The target is a CSD domain-containing protein from Companilactobacillus.

Target sequence: MFTGKIVRFNKQRGFGFINNGDSDIFFFADSILNREDFYIQEGLEADFEVAPGYKGPQAVNITIKESEAE

Starting binder sequence: SMSAIEIDAEYLKLFDAADKIKDPEARAKEKKAIVKKFAPSLKKELKEFLRTKTPEKIELQKKYMKKLAPEQYELLLEVLEDIEND

All structures and binding effects described here were predicted by computation, and none was measured.

The first variant, Asp8Glu in helix 1 of the binder, was predicted to bind far more tightly than the starting design. The aspartate had rested against target Asn10 and Gln12 and formed hydrogen bonds to the backbone of target Lys11 and Gln12. Glutamate kept these interactions and also packed against Lys11. Elsewhere, binder Leu68 gained contact with target Gln41, while binder Leu12 lost contact with target Phe9. The extra methylene probably let the carboxylate reach the target backbone with better geometry. This variant became the baseline.

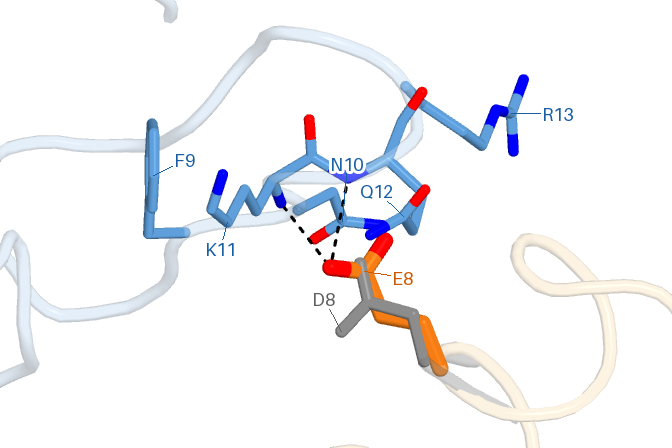
Asp8Glu beside target Asn10, Lys11 and Gln12, with the old side chain in gray, the new one in orange and target residues in blue. These views use one predicted model apiece and draw its polar contacts as dashes; some don't hold up in repeat predictions, and the text doesn't count them.

Gln61Phe, in helix 3, was computed to be strongly unfavorable. The glutamine had made a hydrogen bond to target Gln41, which a phenyl ring cannot supply. The model found no reliable placement for the variant, so the loss of that bond and the added bulk were only plausible explanations. The baseline kept Gln61.

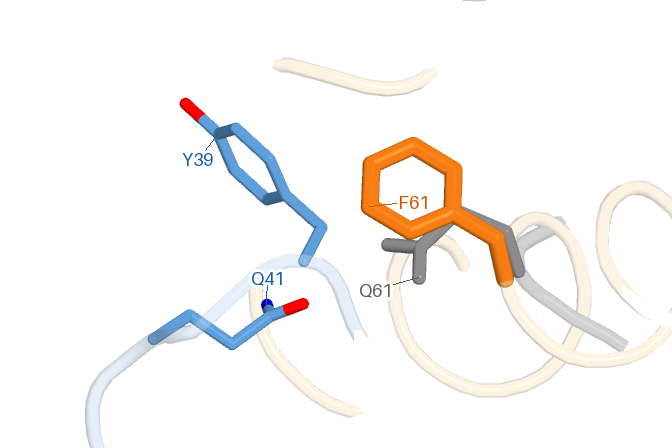
Gln61Phe laid onto the baseline pose, near target Tyr39 and Gln41.

At the same position, Gln61Leu greatly reduced predicted binding. Again the complex could not be modelled with confidence. Leucine is much closer to glutamine in size, so bulk alone seemed an insufficient explanation. Both replacements lacked the amide that had bonded to target Gln41, suggesting that this site needed a polar partner. The mutation was discarded.

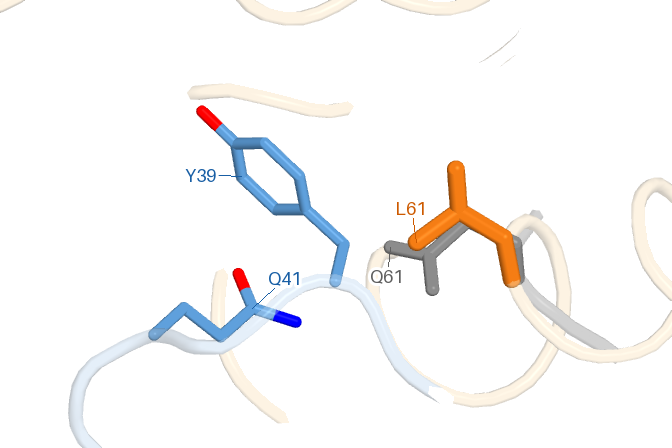
Gln61Leu with target Tyr39 and Gln41.

With Leu68Arg, farther along helix 3, the design was predicted to bind much more weakly. Leucine had lain against target Gln41, Gly43 and Leu44. Arginine retained only the Gly43 contact, formed salt bridges with target Glu45 and Glu68, and came close to the like charge of target Lys5. Binder Tyr64 also moved its hydrogen bond from the backbone of target Ser67 to that of Lys65, among other shifts. The new salt bridges apparently could not repay the lost nonpolar packing and the nearby repulsion, and Leu68 was retained.

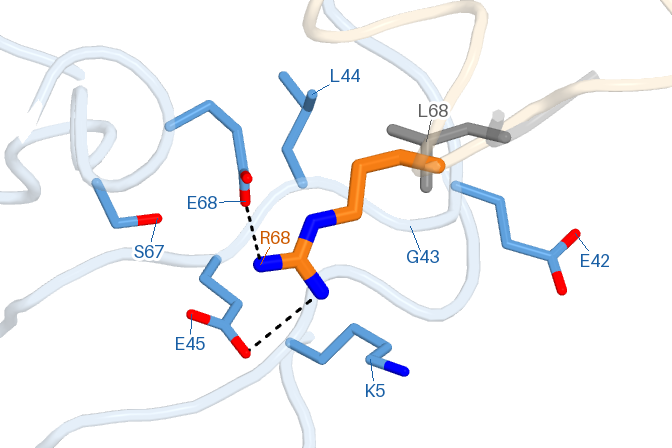
Leu68Arg among target Lys5, Gly43, Leu44, Glu45 and Glu68.

The next variant combined Glu45Tyr and Phe49Val in helix 2 and was far less likely to bind, by the model. In the baseline, binder Glu45 had touched target Lys11 and hydrogen-bonded to target Tyr39, while binder Phe49 had covered target Asp37, Phe38 and Tyr39. No dependable structure emerged to show what replaced these contacts, and the effect could not be divided between the mutations. Neither was carried forward.

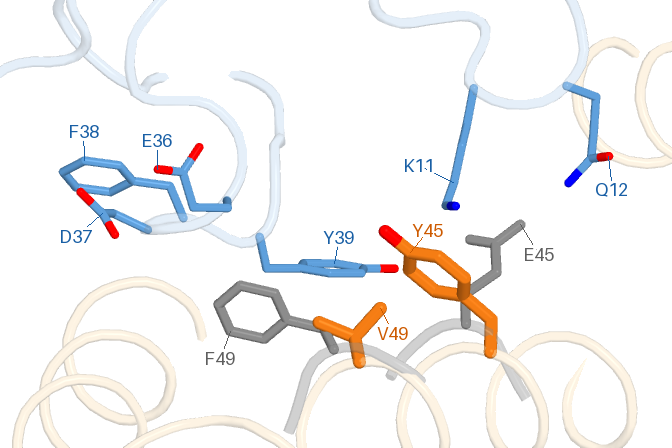
Glu45Tyr and Phe49Val laid onto the baseline pose, near target Lys11, Asp37, Phe38 and Tyr39.

Phe49Ile on its own was predicted to impair binding severely. The binding geometry was too uncertain for new contacts to be assigned. Isoleucine is hydrophobic, but it is shorter than phenylalanine and branches close to the backbone, so it may have been unable to replace the broad ring against target Asp37, Phe38 and Tyr39. The baseline stood.

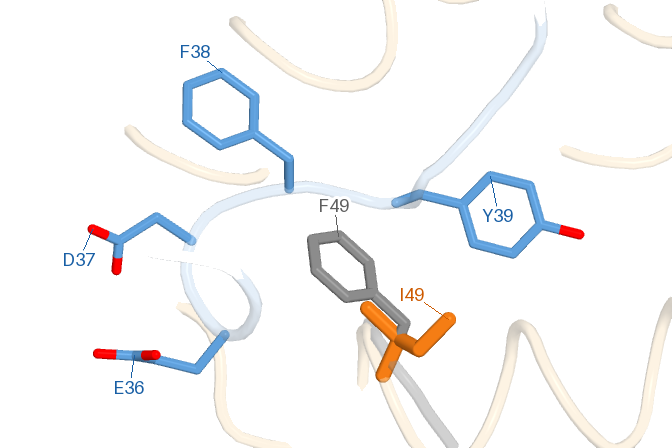
Phe49Ile superimposed on the baseline pose, beside target Asp37, Phe38 and Tyr39.

Pairing Phe49Met with Lys63Arg, in helix 3, was computed to be highly unfavorable. Binder Lys63 had only grazed target Ala69 and Glu70, whereas Phe49 had packed against the target's aromatic pair, Phe38 and Tyr39. A flexible methionine might have been a poor substitute for the ring, but with simultaneous mutations and no trustworthy pose, the cause remained open. Both were dropped.

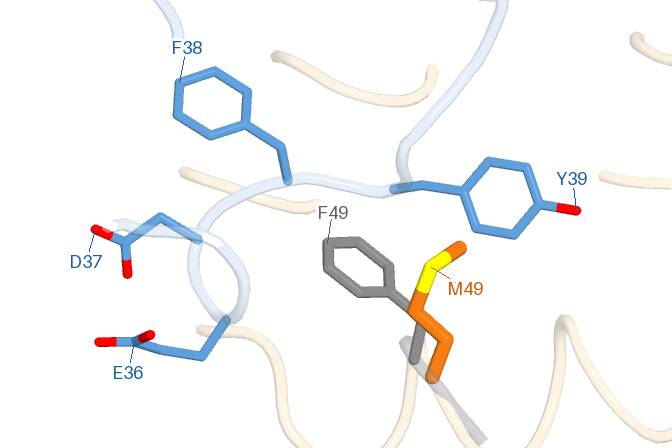
Phe49Met laid onto the baseline pose, beside target Asp37, Phe38 and Tyr39.

Glu48Asp, in helix 2, left predicted binding essentially unchanged. Glutamate had made only marginal contact with target Lys11, and the shorter aspartate made no persistent contact with the target. The charge was conserved, and there seemed to be little packing to lose. Glu48 stayed in the baseline.

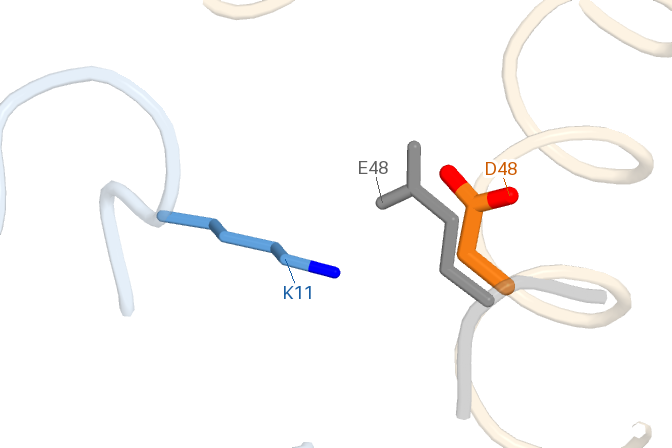
Glu48Asp near target Lys11.

A variant carrying Ala9Asp in helix 1 and Ser41Phe in helix 2 was predicted to bind more tightly. Neither original residue had engaged the target consistently. The new Asp9 formed a salt bridge with target Arg13, and the new Phe41 lightly touched target Gln12. Binder Ile5 also gained packing against Gln12, and binder Glu45 gave up its contacts with target Lys11 and Tyr39 for a hydrogen bond to Gln12. The added charge pair was an attractive explanation, although the mutations had not been tested separately. Both joined Asp8Glu in the baseline.

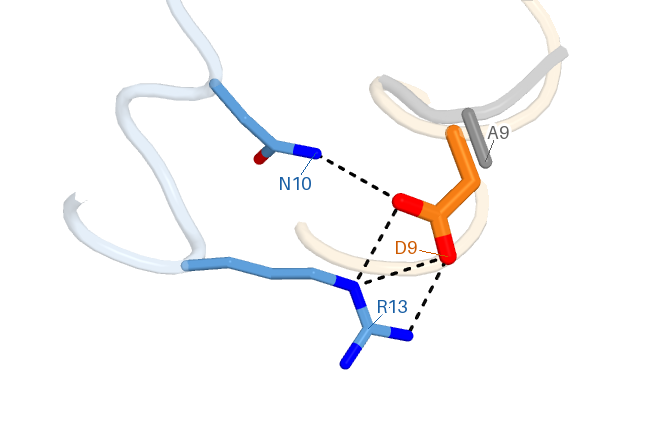
Ala9Asp with target Asn10 and Arg13.

Lys63Tyr was computed to be about neutral. In this baseline the lysine lay against target Ala69, and tyrosine kept that contact while adding one with target Ser67. Both residues sit near the end of the target chain, where extra packing may have been worth little. The mutation was not adopted.

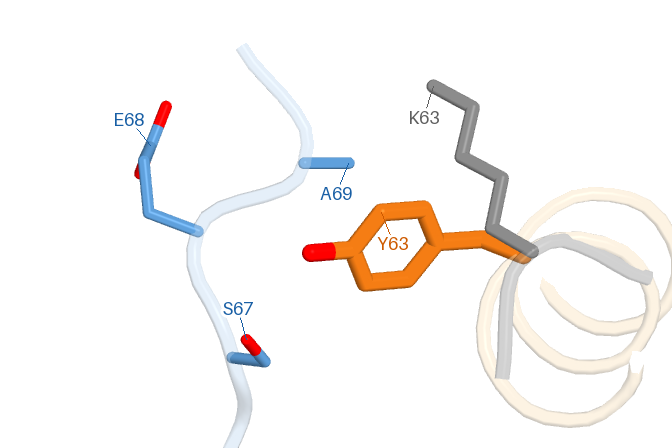
Lys63Tyr beside target Ser67, Glu68 and Ala69.

Together, Glu8Gln and Lys63Gln sharply reduced predicted binding. Binder Gln8 preserved the hydrogen bonds to the backbone of target Lys11 and Gln12 but no longer packed against Lys11. Binder Gln63 only brushed target Ala69, and binder Tyr64 lost contact with target Leu44. A neutral amide at position 8 might have suited this basic stretch of the target less well than a carboxylate, though a contribution from position 63 could not be excluded. The baseline was left as it was.

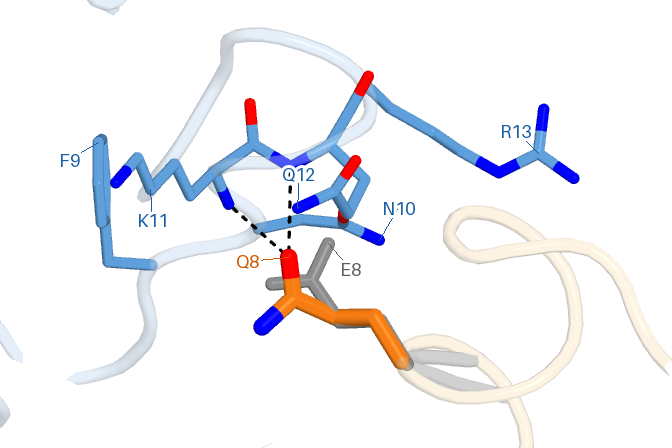
Glu8Gln with target Asn10, Lys11, Gln12 and Arg13.

Lys13Ala in helix 1, combined with Leu46Tyr in helix 2, was predicted to impair binding. Binder Lys13 had lacked a stable target contact, and the alanine made only a glancing one with target Arg8. Tyrosine at position 46 packed against target Tyr39, as leucine had, and binder Glu45 regained its hydrogen bond to that residue. These contacts did not explain the decline. Neither mutation was kept.

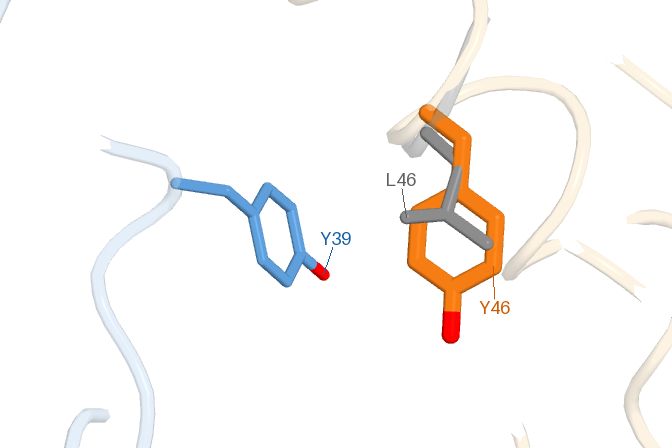
Leu46Tyr next to target Tyr39.

Phe49Val, now made singly, gave a design that was predicted to bind more weakly. Valine still reached target Tyr39 but lost the ring's contacts with target Asp37 and Phe38. Binder Lys53 and Lys57 picked up contacts with Asp37, and Lys53 hydrogen-bonded to the backbone of target Glu36, apparently without making up the difference. As with the earlier replacements, the result was consistent with a preference for a broad aromatic side chain. Phe49 remained.

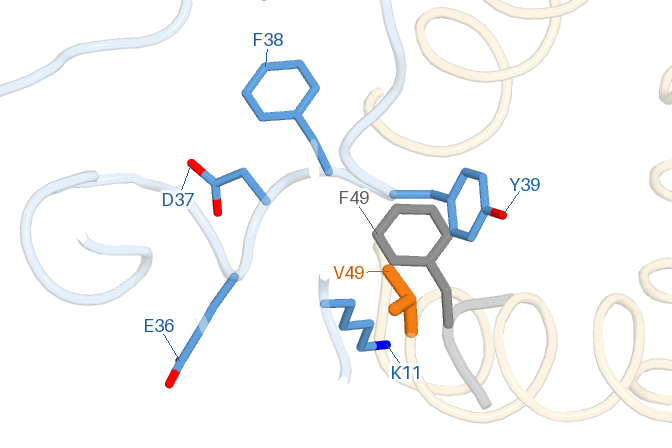
Phe49Val beside target Glu36, Asp37, Phe38 and Tyr39.

The Glu8Trp variant was much less likely to bind, by the model. It could not be placed reliably on the target. Tryptophan has no carboxylate to accept hydrogen bonds from the backbone of target Lys11 and Gln12, and its indole was probably too large for the space that glutamate occupied. The baseline kept Glu8.

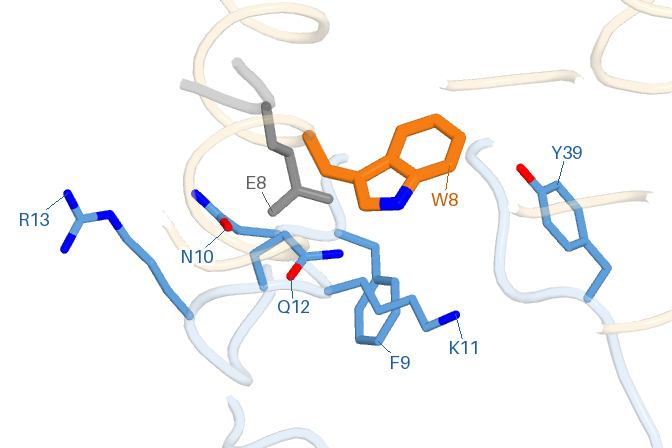
Glu8Trp laid onto the baseline pose, near target Asn10, Lys11 and Gln12.

After Phe41Leu, predicted binding was about the same. Leucine, like phenylalanine, only skimmed target Gln12, while binder Glu45 gained contact with target Lys11 and binder Gln61 with target Tyr39. The ring at binder position 41 therefore seemed dispensable, although this did not show whether the original serine would have served equally well. Phe41 was left in place.

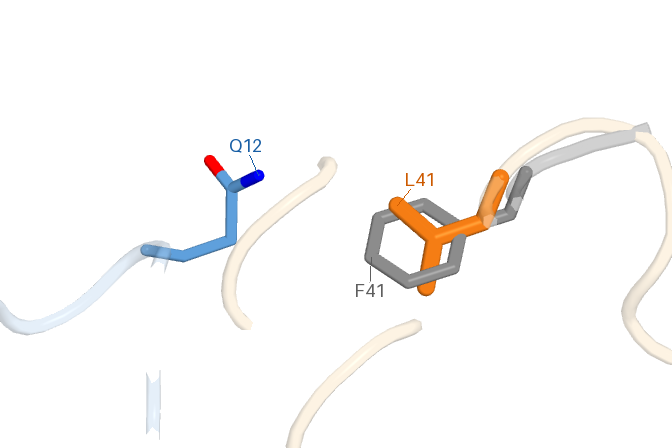
Phe41Leu near target Gln12.

Lys57Arg, in helix 3, made no appreciable difference to predicted binding. The lysine's faint contact with target Glu66 became a salt bridge with arginine. Either side chain offered a positive charge to this acidic loop residue, which may be why the exchange mattered so little. The baseline retained Lys57.

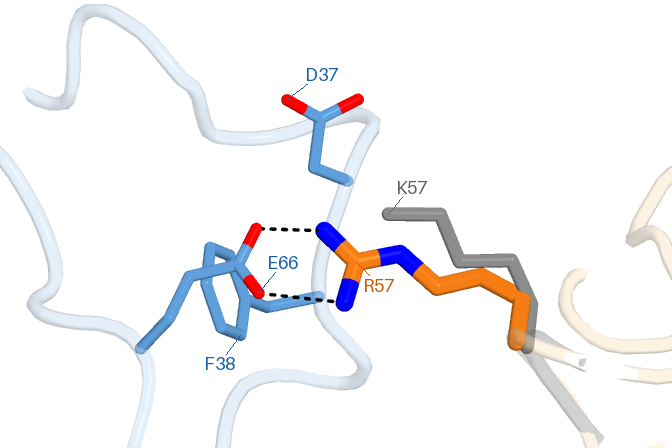
Lys57Arg with target Asp37, Phe38 and Glu66.

Phe15Lys, in helix 1, was predicted to improve binding. Phenylalanine had made no lasting contact with the target, whereas lysine formed a salt bridge with target Glu42. Binder Gln61 also gained packing against target Tyr39. Because binder Asp16 and Asp19 both lay near Glu42, the lysine probably eased a local excess of negative charge as well as providing a direct partner. The mutation was added to the baseline.

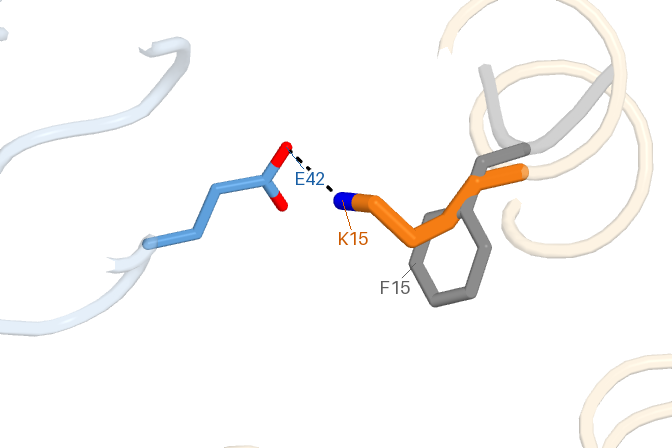
Phe15Lys beside target Glu42.

With Tyr64Arg in helix 3, predicted binding was effectively unchanged. Tyrosine had packed against target Phe38, Leu44 and Ser67 and hydrogen-bonded to the Ser67 backbone, and arginine kept only the Phe38 contact. Binder Glu45 gained a salt bridge with target Lys11, while binder Gln61 lost its packing against target Tyr39. Either the lost contacts contributed little or the new charge pair offset them. Tyr64 was retained.

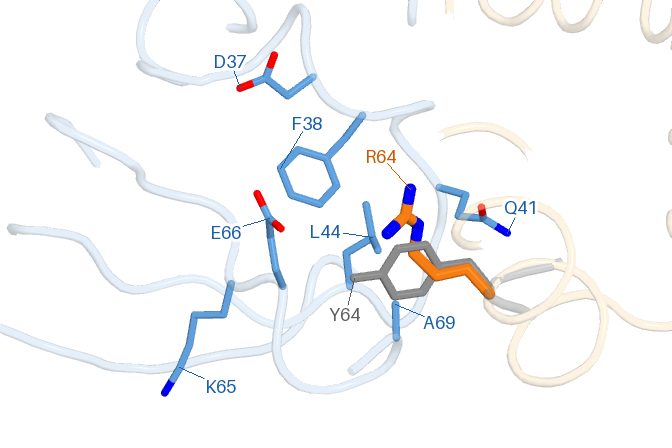
Tyr64Arg among target Phe38, Leu44, Lys65 and Glu66.

The combination of Glu45Ala and Leu68Ser was computed to be very unfavorable. Binder position 45 exchanged its hydrogen bond to target Gln12 for packing against target Tyr39. Serine at position 68 touched target Gly43 but no longer reached target Gln41 or Leu44. In addition, binder Glu48 lost a salt bridge with target Lys11, and binder Gln61 lost both its contact with Tyr39 and its hydrogen bond to Gln41. The smaller side chains may have loosened the seating of helices 2 and 3, but their separate effects were unknown. Both mutations were rejected.

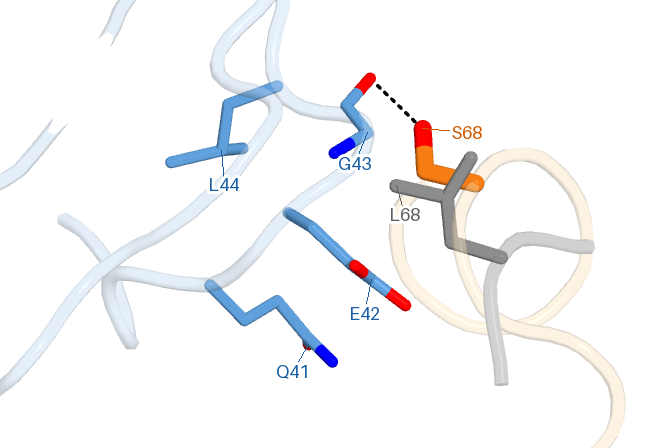
Leu68Ser with target Gln41, Gly43 and Leu44.

The best design overall carried Asp8Glu, Ala9Asp, Phe15Lys and Ser41Phe, and it was predicted to bind far more tightly than the starting design, with a confidently modelled interface.

Final binder sequence: SMSAIEIEDEYLKLKDAADKIKDPEARAKEKKAIVKKFAPFLKKELKEFLRTKTPEKIELQKKYMKKLAPEQYELLLEVLEDIEND

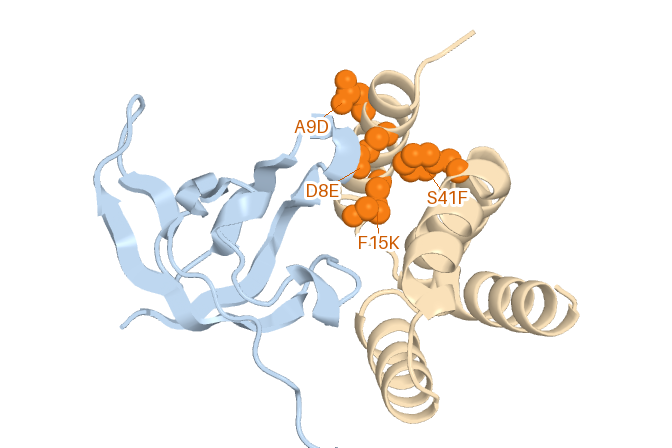
The final complex, with the target in pale blue, the binder in pale orange and the side chains that differ from the start as orange spheres.

Along binder helix 1, the predictions favored side chains of matching charge and reach. Position 8 was best served by glutamate, which packed against target Asn10, Lys11 and Gln12 and bonded to the backbone there. Aspartate and tryptophan were much poorer, as was a double mutant containing glutamine. Lysine at position 15 suited target Glu42, and aspartate at position 9 paired with target Arg13, although its predicted benefit was seen only alongside Ser41Phe.

In helices 2 and 3, the predictions favored an aromatic ring at binder position 49 against target Asp37, Phe38 and Tyr39, a hydrogen-bonding glutamine at position 61 facing target Gln41, and a nonpolar leucine at position 68 against target Gln41, Gly43 and Leu44. Binder Leu46 and Met65 completed the packing around target Tyr39, though neither was tested alone, and binder positions 41, 48, 57, 63 and 64 each tolerated a single replacement. The changes to avoid, by the model, were aliphatic residues at position 49, hydrophobic residues at position 61, and a charged or possibly a small polar residue at position 68, where even new salt bridges did not compensate for replacing leucine.